# Substitutions in a minibinder against a DUF1828 protein

The target is a DUF1828 domain-containing protein from Agrilactobacillus fermenti.

Target sequence: MKTVTNRRNSLGRLQHEYQKVDPQMFAFDVDTAICTLRSHQTIYLSLSGRRASLTDAGYTLSSFEYSMFDETQKQLLTEVLNQTGVEMDPDYEFHKDTQLDEIDQELENMAIVIRMVKQIQYHNDH

Starting binder: MSIEELSPEEKGKFIVLLLKIGRIIRKKIRKVRERIEELIDMIEYEPLSDEDVDKKIEEIEKLMVELKPLRRAQRATFFMLDAL

Structure prediction before any mutation:
Amino acid sequence: MKTVTNRRNSLGRLQHEYQKVDPQMFAFDVDTAICTLRSHQTIYLSLSGRRASLTDAGYTLSSFEYSMFDETQKQLLTEVLNQTGVEMDPDYEFHKDTQLDEIDQELENMAIVIRMVKQIQYHNDH
Amino acid sequence: MSIEELSPEEKGKFIVLLLKIGRIIRKKIRKVRERIEELIDMIEYEPLSDEDVDKKIEEIEKLMVELKPLRRAQRATFFMLDAL
């Protein structure tokens, strides 16, 4: 079980476990398993007032890997981003600005996108 | 480096710094890759002389060399993030 700190009563209601690594920075280990392989990845939360910002720190997808996606794979990624509302910046960082009370849902949305990307990467590597 | 000696506050500041550095590195990588893609498009779609094609291929090779230290720096930031 992980720490929730100060004004953190809002964060203490999250379903995801997290570590506080700064008064305004939190790290969540989200489930990104594909097929039968267990997998987890760290998602970082930055707080500013009542606003929250989630990021994968660009860990999931490199520009090189994206360039190797075929058109169907790029379309699948675009569709998942549209359905979850997760944003991919021009440098392939996955992120989402949100509110304190939506963090659990947005962590799940990030995990969905990451799992899709990892499935594509696995397919391309095998 | 003695990451185990960092307080939670120091770890958080270091993570913020690494996220910022990572964004800078990714932007530089994108700029280099965009130039490479532009050069490839010119070679494939414009009626260039053989000399012009050779010059653009040479520029691509220089840009590929430029990517190596950027990718190494990027991997280093991920290594440090994973260690925190």
């Amino acid at each position: 079980m992980k720490t929730v700190t100060n004004r953190r009563n809002s964060l203490g209601r999250l379903q995801h476990e997290y570590q506080k690594v700064d008064p305004q920075m939190f790290a969540f280990d989200v489930d990104t398993a594909i097929c039968t392989l267990r997998s987890h990845q760290t998602i970082y939360l930055s707080l500013s007032g009542r606003r929250a910002s989630l990021t994968d720190a660009g860990y999931t997808l490199s520009s090189f890997e994206y360039s190797m996606f075929d058109e169907t794979q790029k379309q699948l990624l675009t569709e998942v981003l549209n359905q979850t509302g997760v944003e991919m910046d021009p440098d392939y960082e996955f992120h989402k600005d949100t509110q304190l009370d939506e963090i659990d849902q947005e962590l799940e949305n990030m995990a969905i996108v990451i799992r899709m990307v990892k499935q594509i990467q696995y397919h391309n590597d095998h | 480096m003695s990451i185990e000696e960092l307080s939670p506050e120091e770890k958080g500041k270091f993570i913020v710094l690494l996220l910022k550095i990572g964004r800078i590195i990714r932007k530089k990588i994108r700029k280099v890759r965009e130039r490479i893609e532009e050069l490839i498009d010119m070679i494939e779609y414009e009626p260039l002389s053989d000399e012009d094609v050779d010059k653009k291929i040479e520029e691509i090779e220089k840009l590929m060399v430029e990517l190596k230290p950027l990718r190494r720096a990027q991997r280093a930031t991920f290594f440090m993030l994973d260690a925190l």

All structures and binding outcomes here are computed predictions, untested by experiment.

## 1. R33Y+R71L

What does R33Y+R71L, one substitution in each helix, do to the starting binder?

Predicted binding is reduced. In the baseline, R33 lies against target S63 and F64 and hydrogen-bonds to S67, while R71 also meets F64. The mutant cannot be placed reliably. Losing both long, flexible arginines may cost this patch its fit, but their effects cannot be separated.

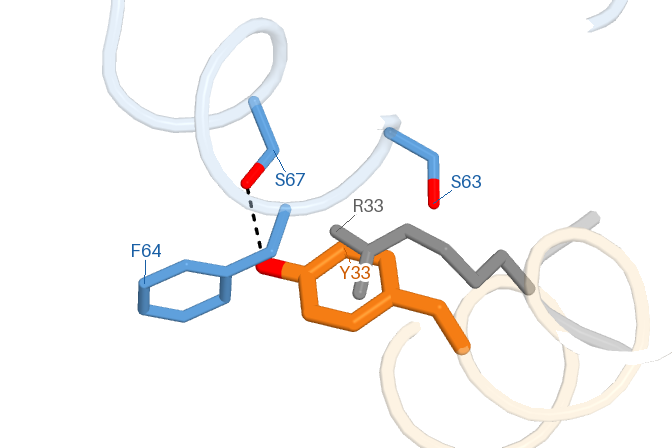
R33Y near target S63, F64 and S67, with the old side chain gray, the new one orange and target residues blue. Each close-up shows one of several predicted models, with close polar atoms joined by dashes; the description keeps to bonds found in a majority of the models.

## 2. F14M+F79R

How does the binder fare with F14M in helix 1 and F79R in helix 2?

It is expected to be a weaker binder, and its position on the target becomes uncertain. Neither phenylalanine consistently touches the target, so contacts offer no explanation. The rings might support the binder's own fold.

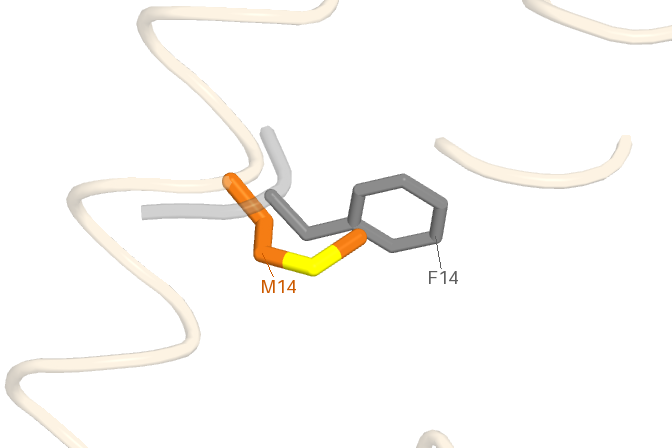
F14M, with no target residue close enough to draw.

## 3. P8E+I57Y

What follows from P8E in helix 1 together with I57Y in helix 2?

Predicted binding is greatly improved, and this mutant becomes the baseline. Binder P8 grazes target K20, V21 and D22, whereas E8 brushes Q19. Position 57 has no lasting target contact with either side chain.

Elsewhere, binder V16 gains contact with target D22, G12 loses its backbone hydrogen bond to V21, and R33 leaves F64. Replacing the rigid proline may let helix 1 settle differently, though these changes do not clearly explain so large a gain.

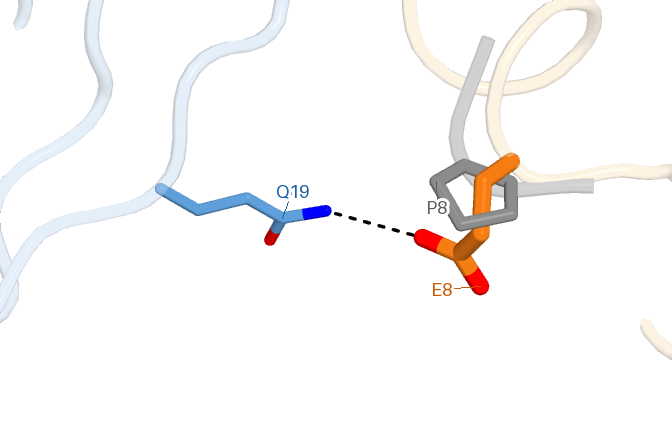
P8E near target Q19, with the old binder laid onto the new pose.

## 4. K27R+L81Y

What happens with K27R in helix 1 and L81Y in helix 2?

This mutant is expected to be a much weaker binder, with no dependable placement. Baseline K27 only skims target D91, as L81 does target Y44. Both replacements are bulkier and could crowd the interface edge, but such light contacts leave the cause unclear.

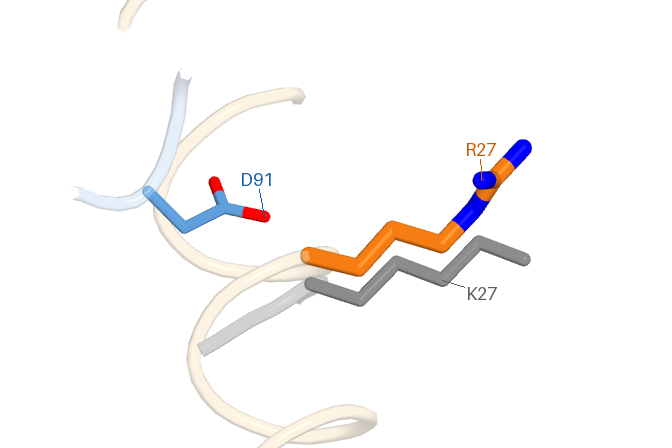
K27R near target D91.

## 5. R30E+R33V+D82P

How does R30E+R33V in helix 1 work out alongside D82P in helix 2?

Predicted binding is sharply reduced, and the docking is unresolved. Baseline R30 rests against target P90 and forms a salt bridge with D91, which glutamate would probably repel. R33 meets target S63 and hydrogen-bonds to the P90 backbone, a bond valine's side chain cannot make. Proline removes the group through which binder D82 bonds to target Y59 and may distort the helix. Any of these could contribute.

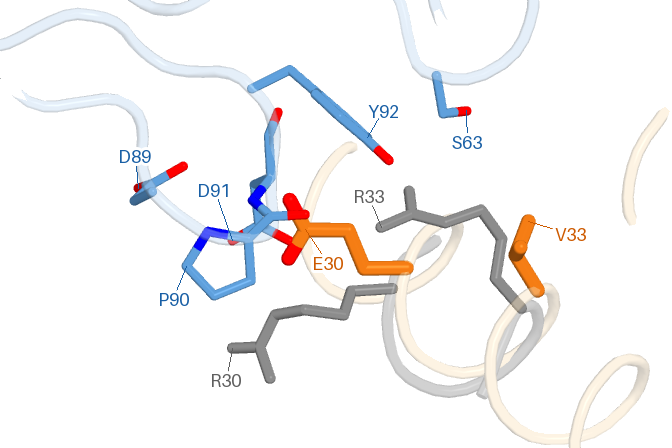
R33V and R30E near target S63, P90 and D91, with the mutant laid onto the baseline pose.

## 6. R30K+F78V

What is the effect of R30K in helix 1 with F78V in helix 2?

A much weaker binder is expected, and no trustworthy pose emerges. Lysine keeps the charge that R30 offers target D91, but lacks arginine's broad hydrogen-bonding tip. Binder F78 covers target G58 and Y59, which the short valine may struggle to reach.

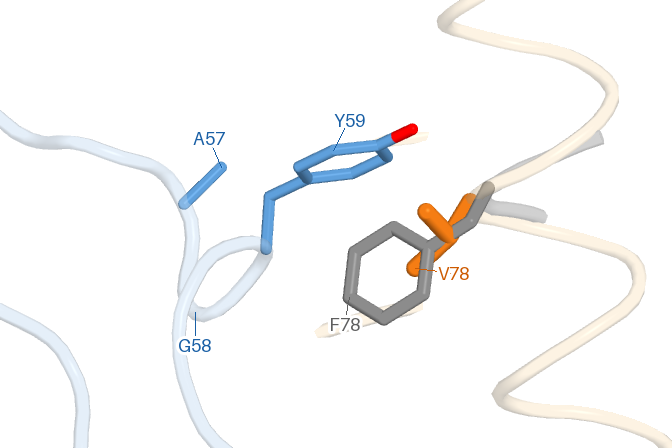
F78V near target A57, G58 and Y59, with the mutant laid onto the baseline pose.

## 7. R30M+R33N+D82E

How does R30M+R33N+D82E, spanning both helices, compare with the baseline?

Predicted binding is reduced. Binder M30 still lies along target P90 and D91 but cannot form the salt bridge. N33 hydrogen-bonds to target S63, giving up arginine's bond to the P90 backbone, and E82 preserves aspartate's contact and hydrogen bond with target Y59.

Binder R26 picks up a salt bridge to D91 and contact with E93, evidently without making up the difference. The lost charge at position 30 is a plausible cause, though it is not isolated.

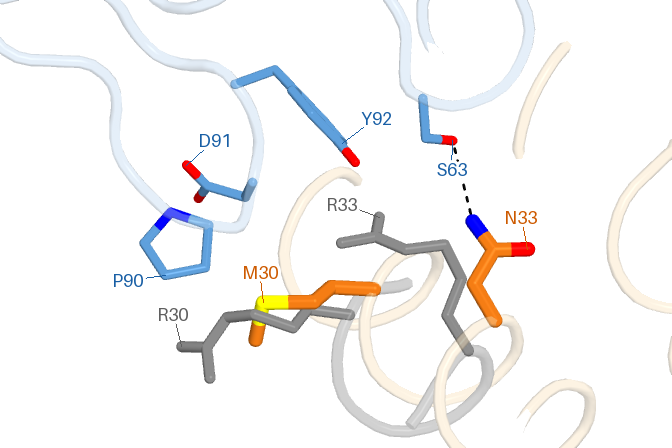
R30M and R33N near target S63, P90 and D91.

## 8. R30K+R71Q+F78A

What comes of pairing R30K with R71Q+F78A in helix 2?

The mutant is expected to bind far more weakly and has no well-defined placement. Binder R71 has no regular target contact in this baseline, so the other changes are likelier causes. Alanine removes the ring covering target G58 and Y59, while lysine alters the partner of D91. As in mutant 6, R30K accompanies a small residue at 78, so neither can be blamed alone.

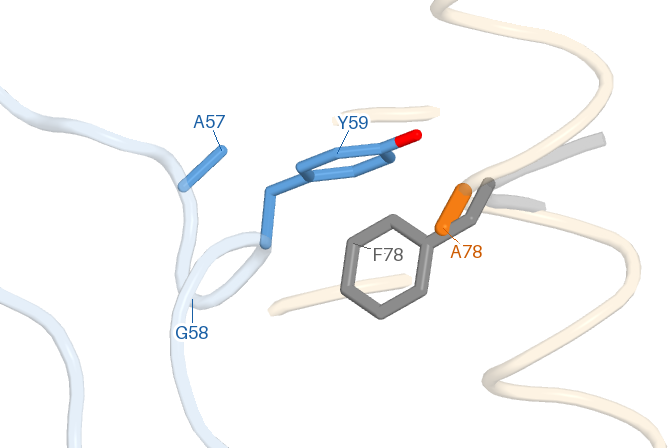
F78A near target A57, G58 and Y59, with the mutant laid onto the baseline pose.

## 9. L17F+R33H+K55E

How does the binder respond to L17F+R33H in helix 1 and K55E in helix 2?

Predicted binding falls steeply, leaving the pose in doubt. Of the replaced residues, only R33 consistently meets the target, at S63 and the P90 backbone. Histidine's stiff ring may fit there poorly. The added bulk at 17 or reversed charge at 55 could also act through the binder's fold.

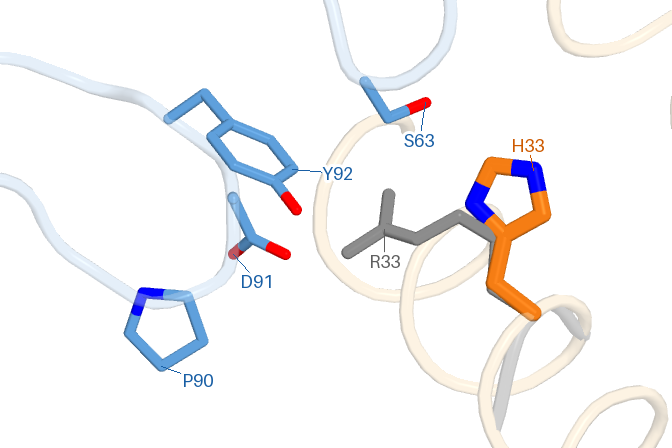
R33H near target S63, P90 and D91, with the mutant laid onto the baseline pose.

## 10. L19Y+R23Q+R33T

What does L19Y+R23Q+R33T, all in helix 1, do?

It is expected to make a far weaker binder, whose docking is unreliable. Binder L19 nestles against target M25 and Y44, where tyrosine may be too large. Glutamine removes the charge of R23, which lightly touches target T55 and E93. Threonine shortens the side chain facing target S63 and P90 and is less comfortable in a helix.

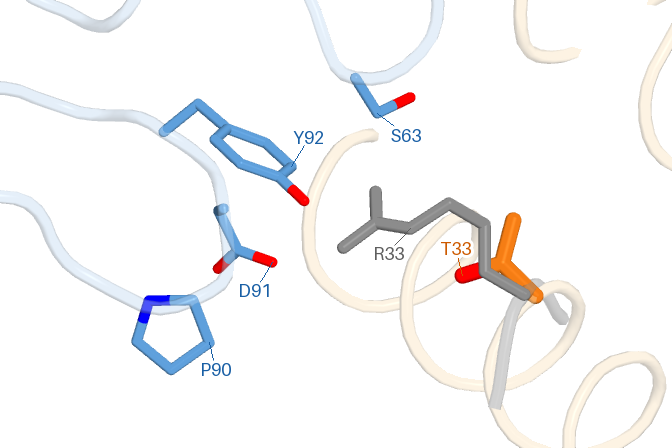
R33T near target S63, P90 and D91, with the mutant laid onto the baseline pose.

## 11. L19I+R33N+F78Y

Where does L19I+R33N in helix 1, combined with F78Y in helix 2, lead?

Predicted binding is improved, and all three substitutions enter the baseline. Binder I19 keeps leucine's contacts with target M25 and Y44 and adds A57. Y78 still covers target G58 and Y59, and now hydrogen-bonds to the backbone of A57 and G58, using a hydroxyl that phenylalanine lacks.

These additions plausibly outweigh the losses: binder N33 only grazes S63, without the bond to P90, and R26 slips off G58. Arginine at 33 is therefore dispensable in this setting.

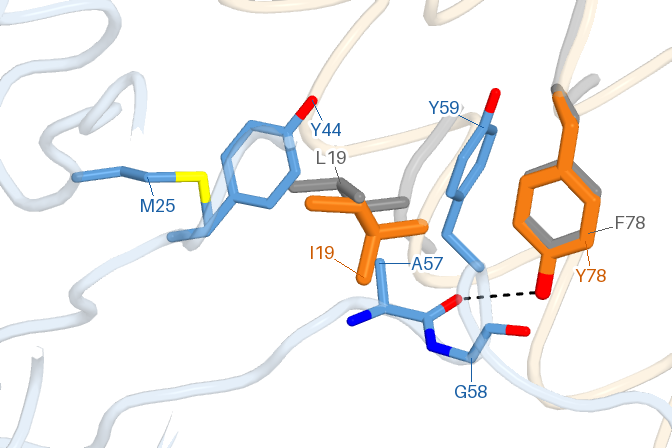
F78Y and L19I near target M25, Y44, A57, G58 and Y59.

## 12. R26S+R71L

What results from R26S in helix 1 and R71L in helix 2?

Expect a much weaker binder, with no credible pose. Baseline R26 hydrogen-bonds to the backbone of target A57 and D91, leans on D91 and forms a salt bridge with E93. Serine has neither the reach nor the charge for this, making it the likelier cause. However, R71 touches target F64, and R71L also appears in mutant 1, so it may contribute.

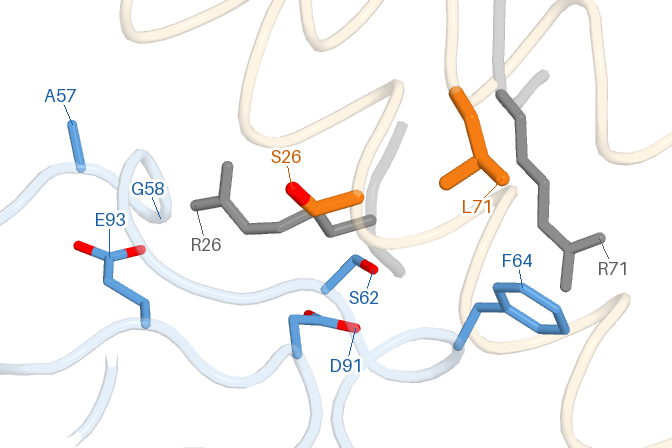
R26S and R71L near target A57, F64, D91 and E93.

## 13. S2N+T77I+D82E

How does S2N in the N-terminal loop fare with T77I+D82E in helix 2?

This mutant is expected to be a stronger binder and takes over as the baseline. Positions 2 and 77 make no persistent target contact before or after, and E82 touches and hydrogen-bonds to target Y59 just as D82 does. The contacts do not account for the gain. Isoleucine and glutamate generally suit helices better than threonine and aspartate, so a steadier helix 2 is one possibility.

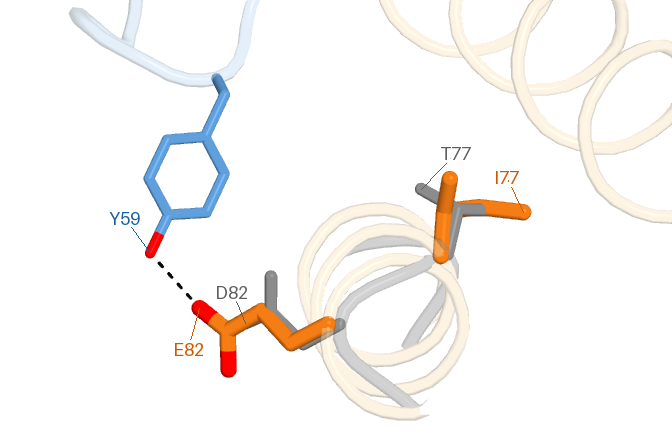
D82E and T77I near target Y59.

## 14. I15L+R23Y+R26I

What happens when helix 1 carries I15L+R23Y+R26I?

Predicted binding is greatly reduced, and the mutant cannot be docked with confidence. Baseline R23 and R26 both form salt bridges with target E93, and R26 also touches D91 and bonds to the A57 backbone. Uncharged replacements probably leave this acidic patch poorly matched. Leucine also reshapes the side chain that I15 sets against target V21 and Y44.

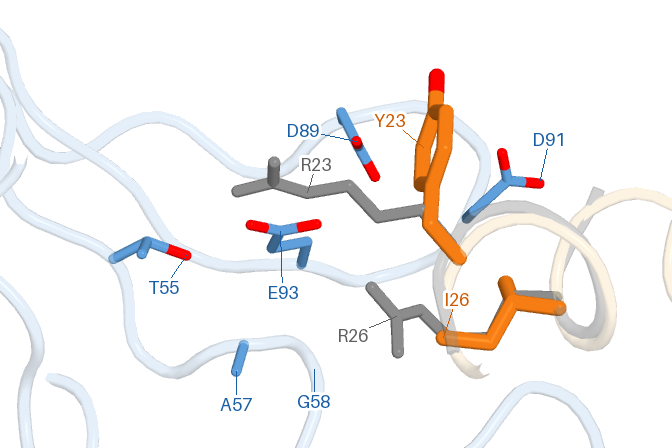
R26I and R23Y near target A57, D91 and E93, with the mutant laid onto the baseline pose.

## 15. I15R+R23Y+L81F

And what of I15R+R23Y in helix 1 with L81F in helix 2?

A far weaker binder is predicted, again without a reliable pose. Arginine brings a charge to the hydrophobic spot where binder I15 meets target V21 and Y44. R23Y removes a salt bridge to target E93, and L81F adds a ring where leucine only skims Y44. Keeping R26 is evidently not enough to offset these changes.

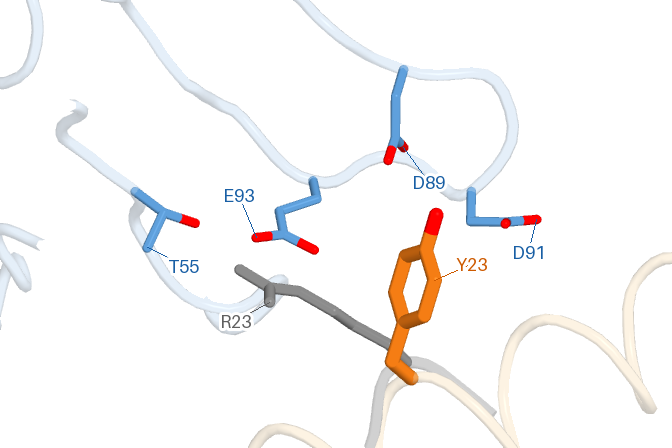
R23Y near target T55, D91 and E93, with the mutant laid onto the baseline pose.

## 16. L17F+N33H

How does L17F+N33H, both in helix 1, affect the baseline?

Predicted binding drops markedly, although the contacts hardly change. Binder N33 grazes target S63, H33 grazes S63 and F64, and neither residue at 17 holds onto the target. The loss is unexplained. Mutant 9 also contains F17 and H33, so either or both may be unfavorable.

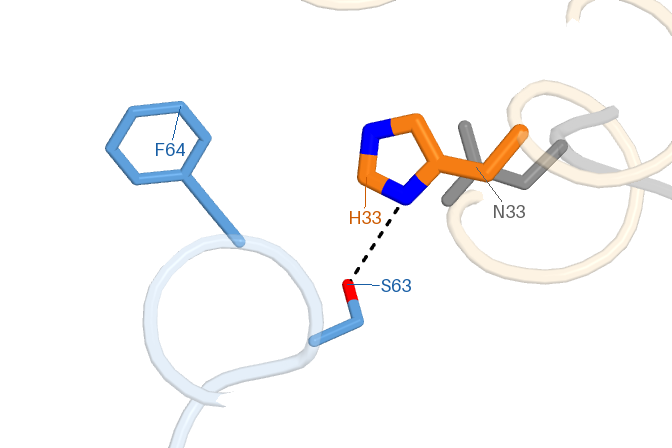
N33H near target S63 and F64.

## 17. Y78K+L81K

What does Y78K+L81K in helix 2 bring?

Predicted binding is improved, and both lysines are kept. Binder K78 gives up tyrosine's contact with target G58 and its backbone bonds to A57 and G58, instead lying against Y59 and bonding to that residue's backbone. Position 81 moves from grazing target Y44 to resting on Y59. Lysine's long carbon chain can lie along a ring while its tip stays available for polar contacts, which may explain the fit.

Binder I77 also joins Y59, R26 regains G58 and R71 meets F64. Meanwhile, E82 lets go of Y59 and V16 loses M25.

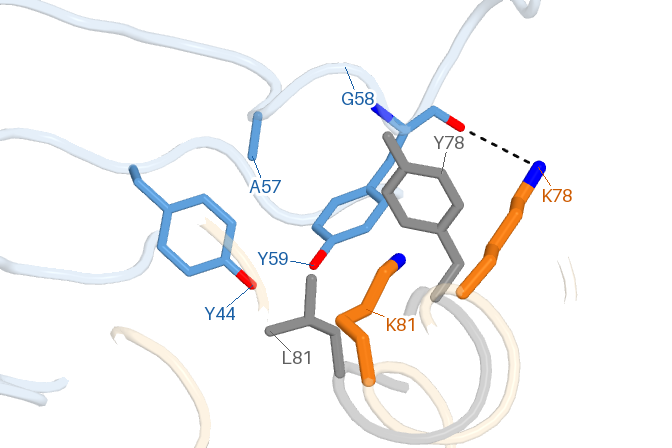
Y78K and L81K near target Y44, A57, G58 and Y59.

## The best design and what the target favors

Mutant 17 is the best overall, with a confidently modelled interface and much stronger predicted binding than the start. It carries S2N+P8E+L19I+R33N+I57Y+T77I+F78K+L81K+D82E.

Final binder: MNIEELSEEEKGKFIVLLIKIGRIIRKKIRKVNERIEELIDMIEYEPLSDEDVDKKYEEIEKLMVELKPLRRAQRAIKFMKEAL

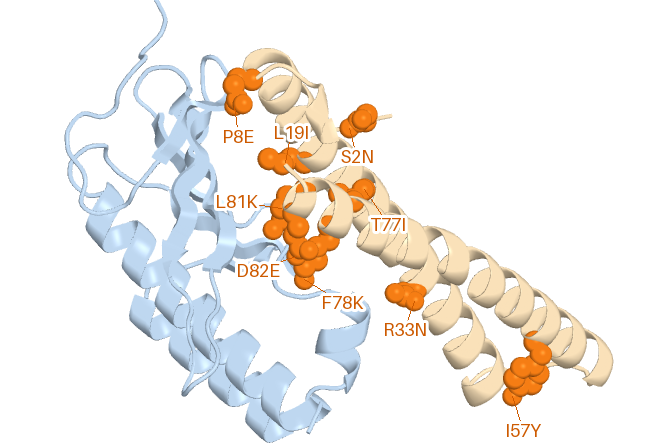
The final complex, with the target pale blue, the binder pale orange and side chains that differ from the start as orange spheres.

Because substitutions always come in groups, preferences at single positions are inferences. On helix 1, the predictions favor moderately sized hydrophobic residues: I15 against target V21 and Y44, and I19 against M25, Y44 and A57. Nearby, binder V16 meets target D22 and E8 hydrogen-bonds to Q19. Further along, they favor arginines facing the target's acidic patch, with R23 and R26 pairing with E93, R30 pairing with D91, and R26 also bonding to the A57 backbone.

On helix 2, they favor side chains that can lie against target Y59, here I77, K78 and K81, with R71 reaching F64. Position 78 appears to need reach more than a ring, and the ability to hydrogen-bond to the target backbone seems helpful.

The predictions argue against replacing the arginines at 23, 26 and 30, or putting charge at 15, tyrosine at 19, small residues at 78, rings at 33 or 81, or proline at 82. They also favor leaving F14, L17 and F79 alone, even though these binder residues make no lasting contact with the target.